Designing a minibinder for an AbiEi antitoxin

The target is the AbiEi antitoxin, a bacterial transcriptional regulator from a type IV toxin-antitoxin system.

Target sequence: MGNLSLIDRIYDFIKSSYKSGQPFFLKDLYKHFPEINDGTIRESIRRLIDKEKILKAKNGVYELPNPNRVLKSHVVNISNVVEQTYLKDKENNIIGYRSGINFANQLGLTSQTASVEVVYSNNVSNRKREIKLNKSRLIINAPRIKVTNKNYKLLQILDLLTEFEKYSEYDLKQVESKILSYLSGIKLSPDQLERIVEAYPLAAQVKFYKIGGANVITQR

Starting binder sequence: HSAAMTRDDRGQANLLKFFIRQMERKKRSGGADLRAFKRYAREVFKLTDDDKFRQRLLEAFEELQ

Here is the predicted structure of the unmutated complex.
């Protein structure tokens, strides 16, 4: 509409799209405004920061001010970016999950941790997206199956089993009880389970069935 | 007999059931995934030493051809 300045259009989009304290990315602004030169978007962001209408967390990562927060500056924690952008939607439904070496550590399969966070999320348009924040990296992948509240733990385990030897300090037989315990409580019909499992590499499928994963998940 | 199947026995039974259902879907759909099912059967065959289970896999595969 109308004769709004480019900076006003950009700011209106930011206000309508993000909550206070929710980090947003310069690259997403480029995608939304393909008609606006990237340099012009960057200059508009600089002016919005100068006017204190948005806060800079680091190059390429910004947020709207939270009026209840004392500090004007903000160090973006990669965990907050992951949680607020990729793991849950605005209605608090699960749309993504953590994976990789840090997930394996969470399960007790390794003593190792890494500054690289690996995530799968419904909220990604590309097959893979990488974001660097300070000394940390965030790798965001498109999931093979749409992530839901009911299935996300199963998807995590199937991804883990795909590269099990890379992540675990133990043989699969030694840790199958930990994996099965993590899967307990999932309730899927046999058809639902099979449609999910078939999306994964054959090695993961075989491992999953051999440890008894299907028995834990399907009831009756 | 102890009455309880071991976890390995149940895993193999479930894998066989899964394999048969995938092959049945492939046959009904007329899909292009017959090679995928053949690779799947070969992988399962390599992962088991149980001759009775291997025989059942072969029979199931041949019946679906």
């Amino acid at each position: 509409m109308g004769n709004l300045s480019l900076i006003d259009r950009i700011y209106d989009f930011i206000k309508s799209s993000y909550k206070s304290g929710q980090p947003f990315f310069l690259k997403d602004l480029y995608k939304h405004f393909p008609e606006i030169n990237d340099g012009t978007i960057r200059e508009s962001i600089r002016r919005l920061i100068d006017k204190e209408k948005i806060l800079k967390a680091k190059n390429g990562v910004y947020e709207l001010p939270n009026p209840n927060r004392v500090l004007k500056s903000h160090v973006v924690n990669i965990s907050n970016v992951v949680e607020q952008t990729y793991l849950k939607d605005k209605e608090n439904n699960i749309i993504g999950y953590r994976s990789g070496i840090n997930f394996a550590n969470q399960l007790g399969l390794t003593s190792q941790t890494a500054s690289v966070e690996v995530v799968y999320s419904n909220n990604v348009s590309n097959r893979k997206r990488e974001i660097k924040l300070n000394k940390s990296r965030l790798i965001i992948n498109a999931p093979r199956i749409k992530v839901t509240n009911k299935n996300y733990k199963l998807l995590q385990i199937l991804d883990l089993l795909t590269e099990f030897e890379k992540y675990s300090e133990y043989d699969l037989k030694q840790v199958e009880s930990k994996i099965l315990s993590y899967l307990s409580g999932i309730k899927l019909s046999p058809d639902q389970l099979e449609r999910i499992v078939e999306a994964y590499p054959l090695a993961a499928q075989v491992k999953f069935y051999k440890i008894g994963g299907a028995n834990v998940i399907t009831q009756r | 007999h102890s009455a309880a199947m071991t976890r390995d026995d149940r895993g193999q039974a479930n894998l066989l059931k899964f394999f048969i259902r995938q092959m049945e879907r492939k046959k009904r759909s007329g899909g292009a995934d017959l090679r995928a099912f053949k690779r799947y059967a070969r992988e399962v065959f390599k992962l088991t030493d149980d001759d009775k289970f291997r025989q059942r896999l072969l029979e199931a595969f041949e019946e679906l051809q």

Every structure here, and every gain, loss or lack of change in binding, is computed rather than measured.

Mutant 1. The starting binder is the first baseline, and the mutation is L47F. In the binder's second helix, L47 packs against target V206. The complex with L47F is predicted to be tighter than the baseline complex. F47 keeps V206 and also reaches target K207 and K210, probably because a broad ring can cover both the valine and the hydrocarbon stems of the lysines. The binder shifts, and its N14 trades a hydrogen bond to target N215 for one to the backbone of K210. L47F joins the baseline.

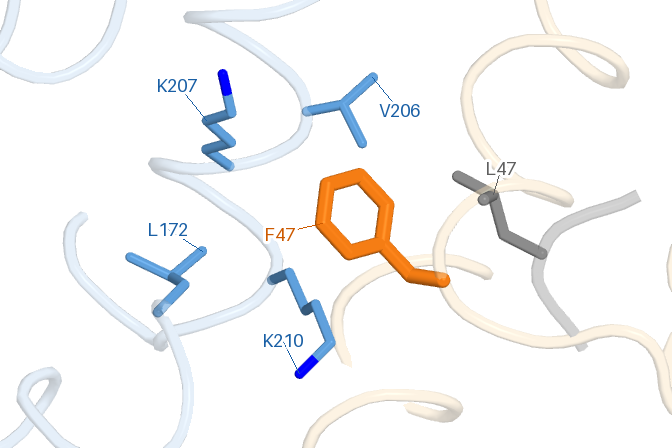
L47F beside target V206, K207 and K210, with the old binder laid onto the new pose, the old side chain in gray, the new one in orange and target residues in blue. Here and below, any dashes link polar atoms that lie close in one sampled model; the discussion ignores those that don't recur across predictions.

Mutant 2. N14Y changes a residue in the binder's first helix that rests against target K210 and hydrogen-bonds to its backbone. Set against the baseline, this mutant is predicted to underperform by a wide margin. It cannot be placed on the target with confidence, so there are no new contacts to read. A plausible inference is that tyrosine is too bulky for a position so close to the target's backbone. The baseline stands.

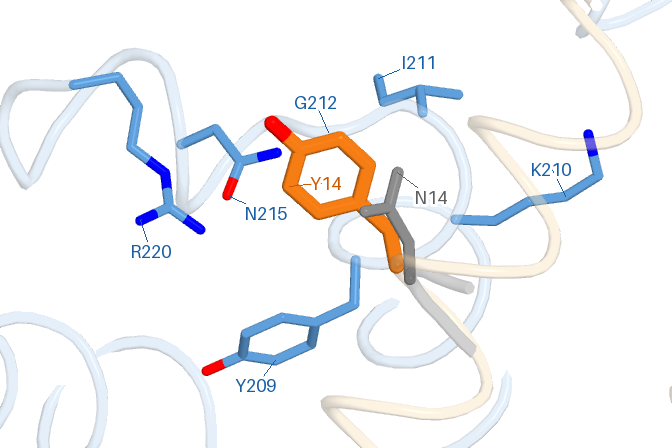
N14Y laid onto the earlier pose, near target Y209, K210 and N215.

Mutant 3. D8N, N14Q and R21L all fall in the first helix. Binder D8 forms a salt bridge with target K173, N14 bonds to the target backbone at K210, and R21 forms a salt bridge with target E194. The variant shows much poorer predicted binding, and its placement is uncertain. Neutral residues cannot keep those salt bridges, and the longer glutamine may misplace the amide. Any of these changes could be responsible, and none is kept.

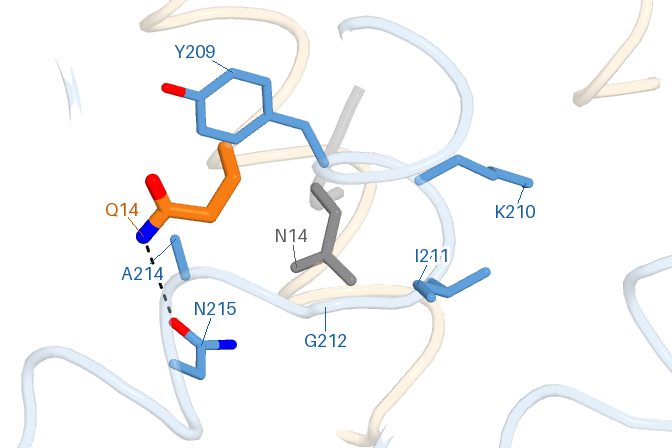
N14Q with target Y209, K210, I211 and N215.

Mutant 4. The mutations are D8F, G11L and E43R. In the first helix, D8 pairs with target K173 and G11 only grazes target K210; in the second, E43 lies against target L202 and A203. Compared with the baseline, this binder shows a large predicted loss of affinity. No reliable binding arrangement emerges. Removing negative charge and adding an arginine may suit this lysine-rich surface poorly, though the effects cannot be separated. The baseline is unchanged.

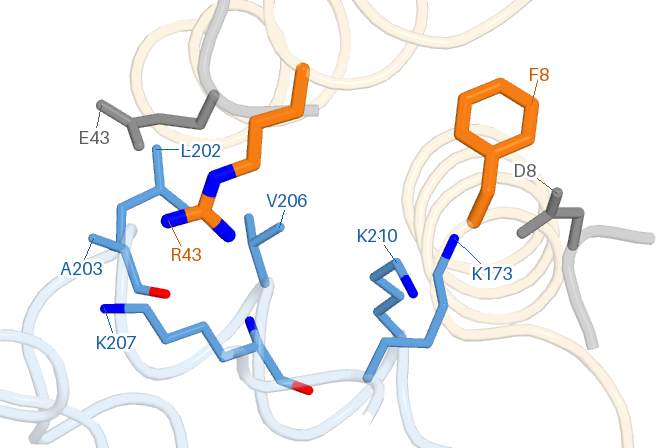
E43R and D8F laid onto the earlier pose, with target K173, L202, A203 and V206.

Mutant 5. R7K, F18I and E43F come together. Binder R7 forms a salt bridge with target E176, and E43 touches target L202 and A203. F18, midway along the first helix, packs against target L202, Q205, V206 and Y209. The modelled complex is likely far looser than the baseline's, with no well-defined docking position. Isoleucine is hydrophobic but lacks the flat face of phenylalanine, making F18I a reasonable suspect, although it is not tested alone. The set is dropped.

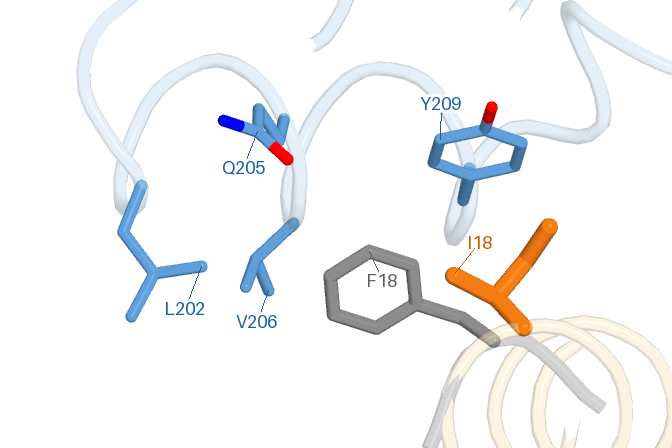
F18I laid onto the earlier pose, facing target L202, Q205, V206 and Y209.

Mutant 6. F18V, R21G and F47I replace the binder's ring against target L202, Q205, V206 and Y209, its salt bridge to target E194, and its ring against target V206, K207 and K210. This set is predicted to fall far short of the baseline and is discarded. The binder's position is again unresolved. Smaller branched side chains probably cover less of the target, while glycine both removes a charge and tends to destabilize a helix.

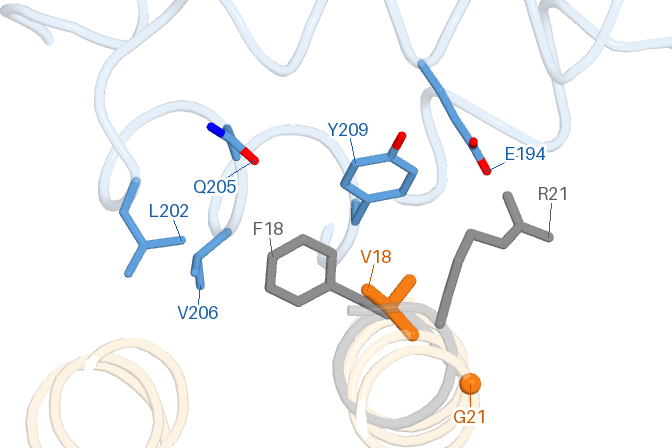
F18V and R21G laid onto the earlier pose, with target E194, L202, Q205, V206 and Y209.

Mutant 7. R39Y and F47A alter the second helix, where R39 touches target L202 and F47 covers target V206, K207 and K210. The variant shows far weaker computed binding and yields no trustworthy complex. Alanine's methyl group presumably leaves bare much of the surface the ring covered, though the tyrosine may also contribute. Neither mutation is retained.

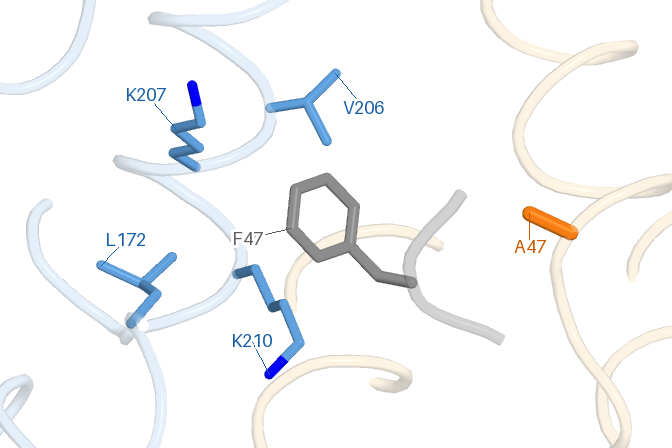
F47A laid onto the earlier pose, near target V206, K207 and K210.

Mutant 8. G11N and N14T lie one turn apart in the first helix. Binder G11 makes only glancing contact with target K210, while N14 packs against that lysine and bonds to its backbone. Relative to the baseline, this binder shows a large predicted gain in affinity. The pose shifts, and N11 takes over both interactions with K210 while adding a hydrogen bond to target N215. T14 settles against target Y209, as does binder L15. The pair seems to divide the work, with an amide better placed for hydrogen bonding and a compact side chain beside the tyrosine. Neither can be credited alone, and both join the baseline.

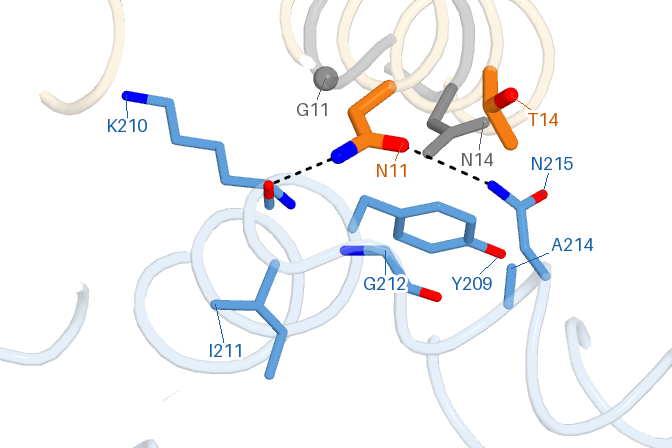
N14T and G11N with target Y209, K210 and N215, the old binder laid onto the new pose.

Mutant 9. S2W changes the loop at the binder's N-terminus, where serine has no lasting contact with the target. The complex bearing S2W is predicted to be much looser than the baseline's. Tryptophan makes no lasting contact either. Elsewhere, binder F47 loses target L202 and A203, and binder Y40 picks up L202. These contacts do not explain how the mutation causes so large a drop. The baseline stays.

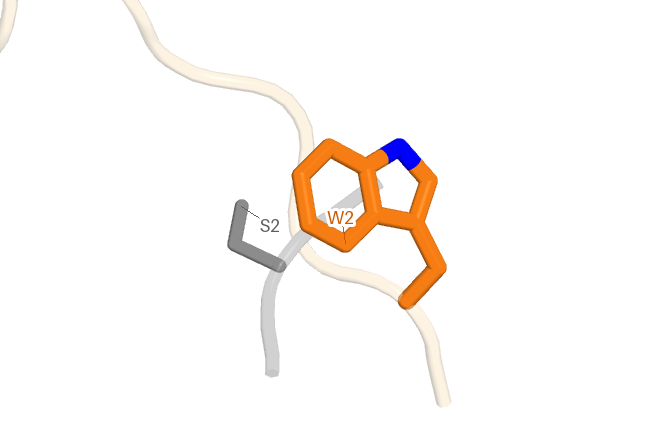
S2W, with no target residue close enough to be drawn.

Mutant 10. The mutations are F18M and F47L. In the current pose, binder F18 spans target E194, V197, E198, Q205 and Y209, and F47 covers target L202, A203 and V206. The pair is predicted to underperform the baseline substantially. M18 retains only E194 and Y209, and L47 loses L202. Both replacements are hydrophobic, which suggests that the breadth and shape of the rings matter too. The baseline keeps its phenylalanines.

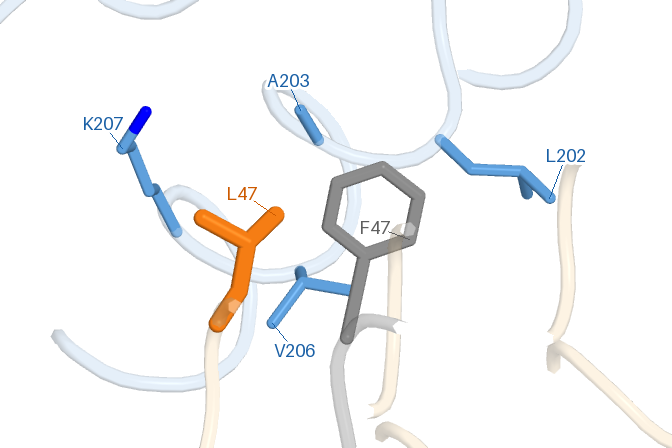
F47L beside target L202, A203, V206 and K207.

Mutant 11. M23L, R25K and F47L are combined. In the first helix, M23 has no persistent target contact, and R25 forms salt bridges with target E194 and E198 while lying near the like-charged target R195. F47 covers target L202, A203 and V206. The variant shows poorer predicted binding and is set aside. L23 remains off the interface and L47 keeps the ring's partners, but K25 bridges only to E198. Lysine's compact charged tip may span neighboring acids less well than arginine's broad guanidinium group, though R25K is not isolated here.

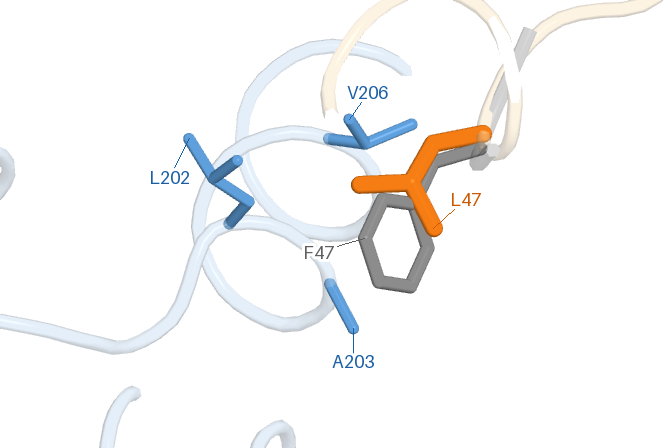
F47L against target L202, A203 and V206.

Mutant 12. The mutations are S2W, V44L and K46A. Binder V44, in the second helix, packs against target L202; neither S2 nor K46 regularly touches the target. Compared with the baseline, this binder shows a predicted gain in affinity. L44 still meets L202, while W2 and A46 stay clear of the target. Binder F19 gains contact with target V206, and R25 gains a salt bridge to target D191. Leucine and alanine both favor helices, and leucine may fill the space beside L202 better, but the credit cannot be assigned. S2W alone fared badly, so it may be merely tolerated in this combination. All three join the baseline.

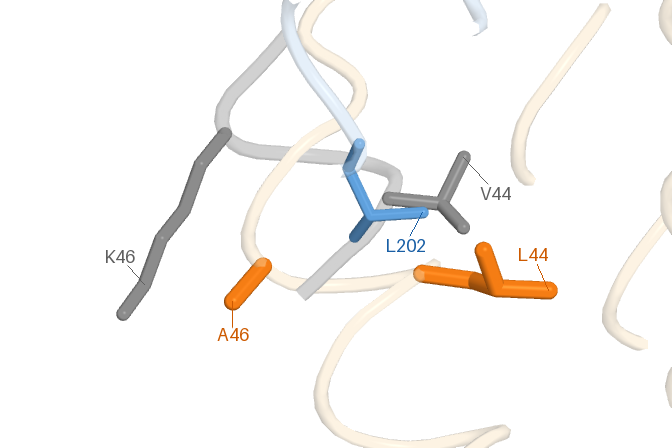
V44L and K46A, with target L202.

Mutant 13. R7E, T14S and F47L alter the binder's salt bridge to target E176, its contact with target Y209, and its packing on target L202, A203 and V206. The modelled complex is likely much looser than the baseline's. E7 has no stable partner, as expected when an acid replaces the partner of another acid. S14 and L47 keep their neighbors, but binder F19 loses L202 and V206, and R25 loses target D191. Charge reversal and thinner packing could both contribute. The baseline holds.

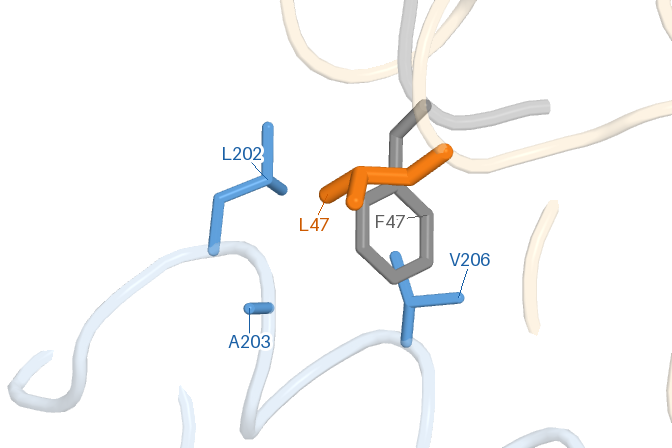
F47L with target L202, A203 and V206, the old binder laid onto the new pose.

Mutant 14. F18M is paired with R25K. Binder F18 lies across target E194, V197, E198, Q205 and Y209, and R25 now bridges to target D191 and E194. This set is predicted to rank far below the baseline, and no dependable pose is found. Both mutations narrowed their residue's contacts in earlier mutants, so either might loosen the first helix's hold. Neither is adopted.

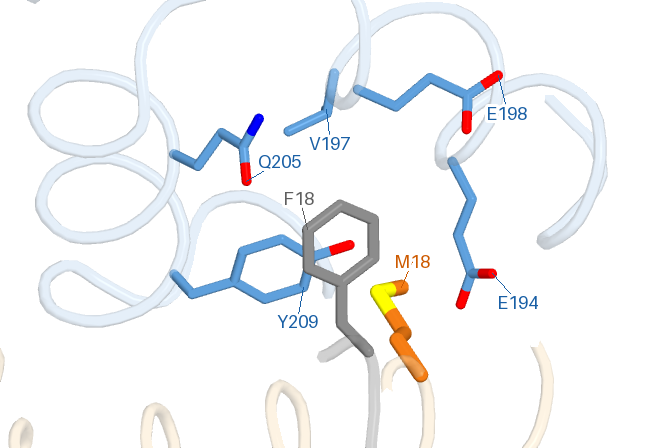
F18M laid onto the earlier pose, with target E194, V197, E198, Q205 and Y209.

Mutant 15. F18M is now made alone, replacing the ring that reaches from target E194 to Y209. The variant shows much poorer predicted binding, and its location on the target is uncertain. This mutation is therefore enough for a large drop without R25K. A thin, flexible methionine probably cannot reproduce the packing of a rigid ring. F18 remains in the baseline.

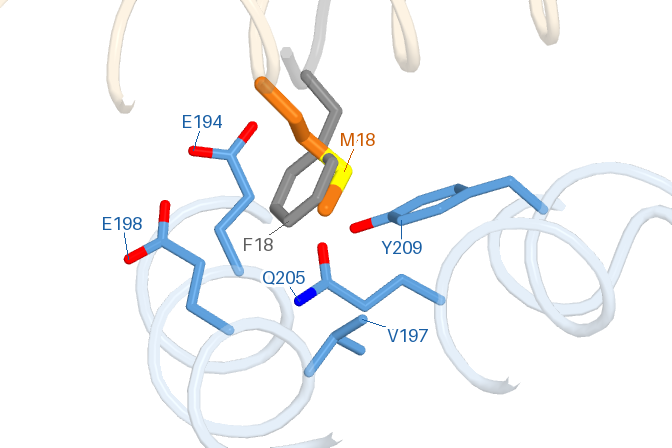
F18M facing target E194, V197, E198, Q205 and Y209.

Mutant 16. T14S and F47L are made with R7 left intact. Binder T14 touches target Y209, and F47 touches target L202, A203 and V206. Against the baseline, this binder shows a large computed loss of affinity. S14 still meets Y209, but L47 loses V206, and binder R25 loses its bridge to target D191. Trimming a methyl group and a ring may make the fit less snug. The drop in mutant 13 thus need not have come from R7E. The pair is not carried forward.

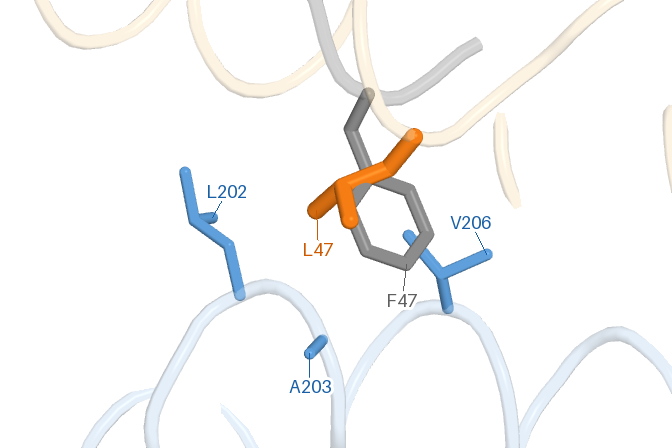
F47L near target L202, A203 and V206, the old binder laid onto the new pose.

Mutant 17. D49E lengthens an acidic side chain in the loop after the binder's second helix, where D49 makes no consistent target contact. The complex is predicted to be far looser than the baseline's. E49 also stays off the target, yet binder F19 loses its packing on target V206, R21 its packing on target E194, and R25 its bridge to target D191. Aspartate may help shape the loop, but the contacts leave the cause unexplained. D49 stays.

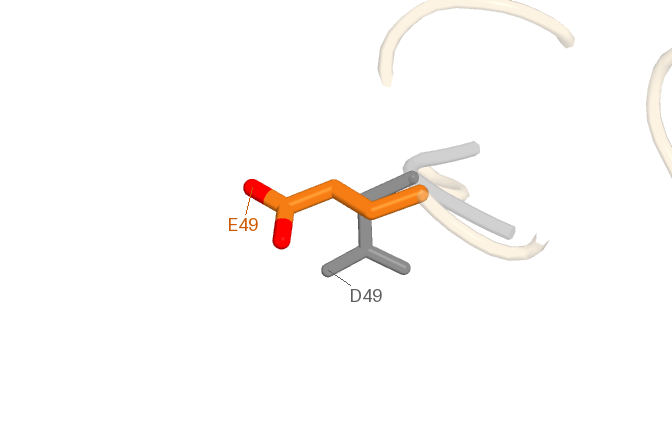
D49E, with the old binder laid onto the new pose and no target residue near enough to be drawn.

Mutant 18. The mutations are F18W, E43A and L44F. Binder F18 covers target E194, V197, E198, Q205 and Y209, while E43 brushes target L202 and L44 packs against it. The set is predicted to underperform the baseline greatly, and the binder cannot be placed reliably. The larger side chains at 18 and 44 may overfill their spaces, although no single mutation can be blamed. The baseline is retained.

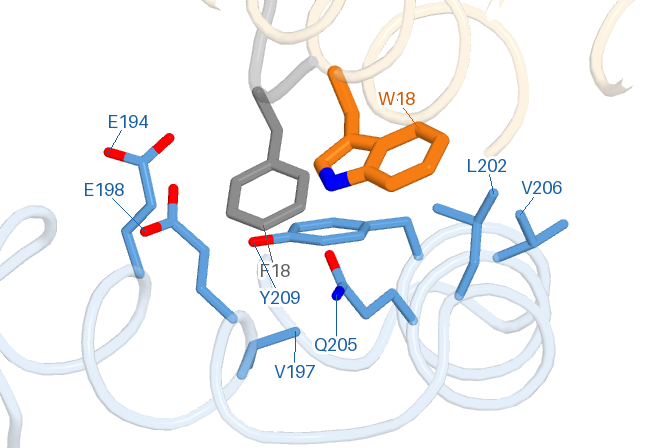
F18W among target E194, V197, E198, L202, Q205, V206 and Y209.

The best design overall is mutant 12, which carries S2W, G11N, N14T, V44L, K46A and L47F. It is predicted to bind far better than the starting binder, and its interface is modelled with confidence.

Final binder sequence: HWAAMTRDDRNQATLLKFFIRQMERKKRSGGADLRAFKRYARELFAFTDDDKFRQRLLEAFEELQ

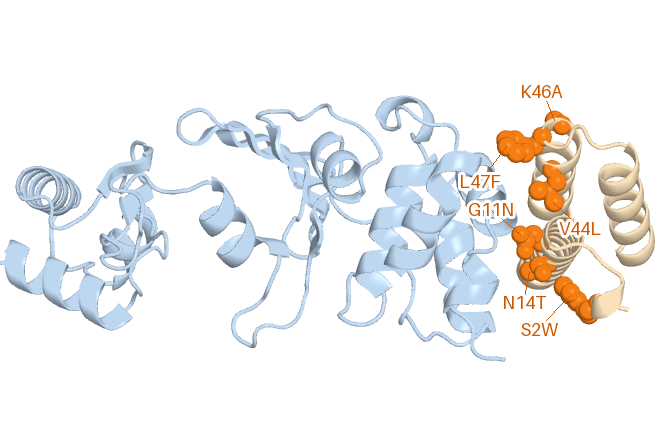
The whole final complex, with the target in pale blue, the binder in pale orange and the side chains that differ from the start as orange spheres.

The predictions favor a binder with a closely fitted hydrophobic center and polar contacts at either end. Phenylalanine is preferred at binder position 18, across target E194, V197, E198, Q205 and Y209, and at 47, over target L202, A203 and V206. Binder L15, F19 and L44 complete the packing around L202, V206 and Y209. At one end, the favored pairing is asparagine at 11, hydrogen-bonded to target N215 and the K210 backbone, with threonine at 14 against Y209; nearby, binder R7 meets target E176. At the other end, binder R21 and R25 answer the target's acidic D191 and E194, although the evidence for each arginine comes only from combined mutations.

The predictions argue against replacing either key phenylalanine with a smaller or more flexible side chain, putting a bulky ring at 14, or removing the positive charges that face the target's acids. They also favor keeping D49 and treating loop mutations with care, since even residues that do not touch the target can change the computed outcome sharply.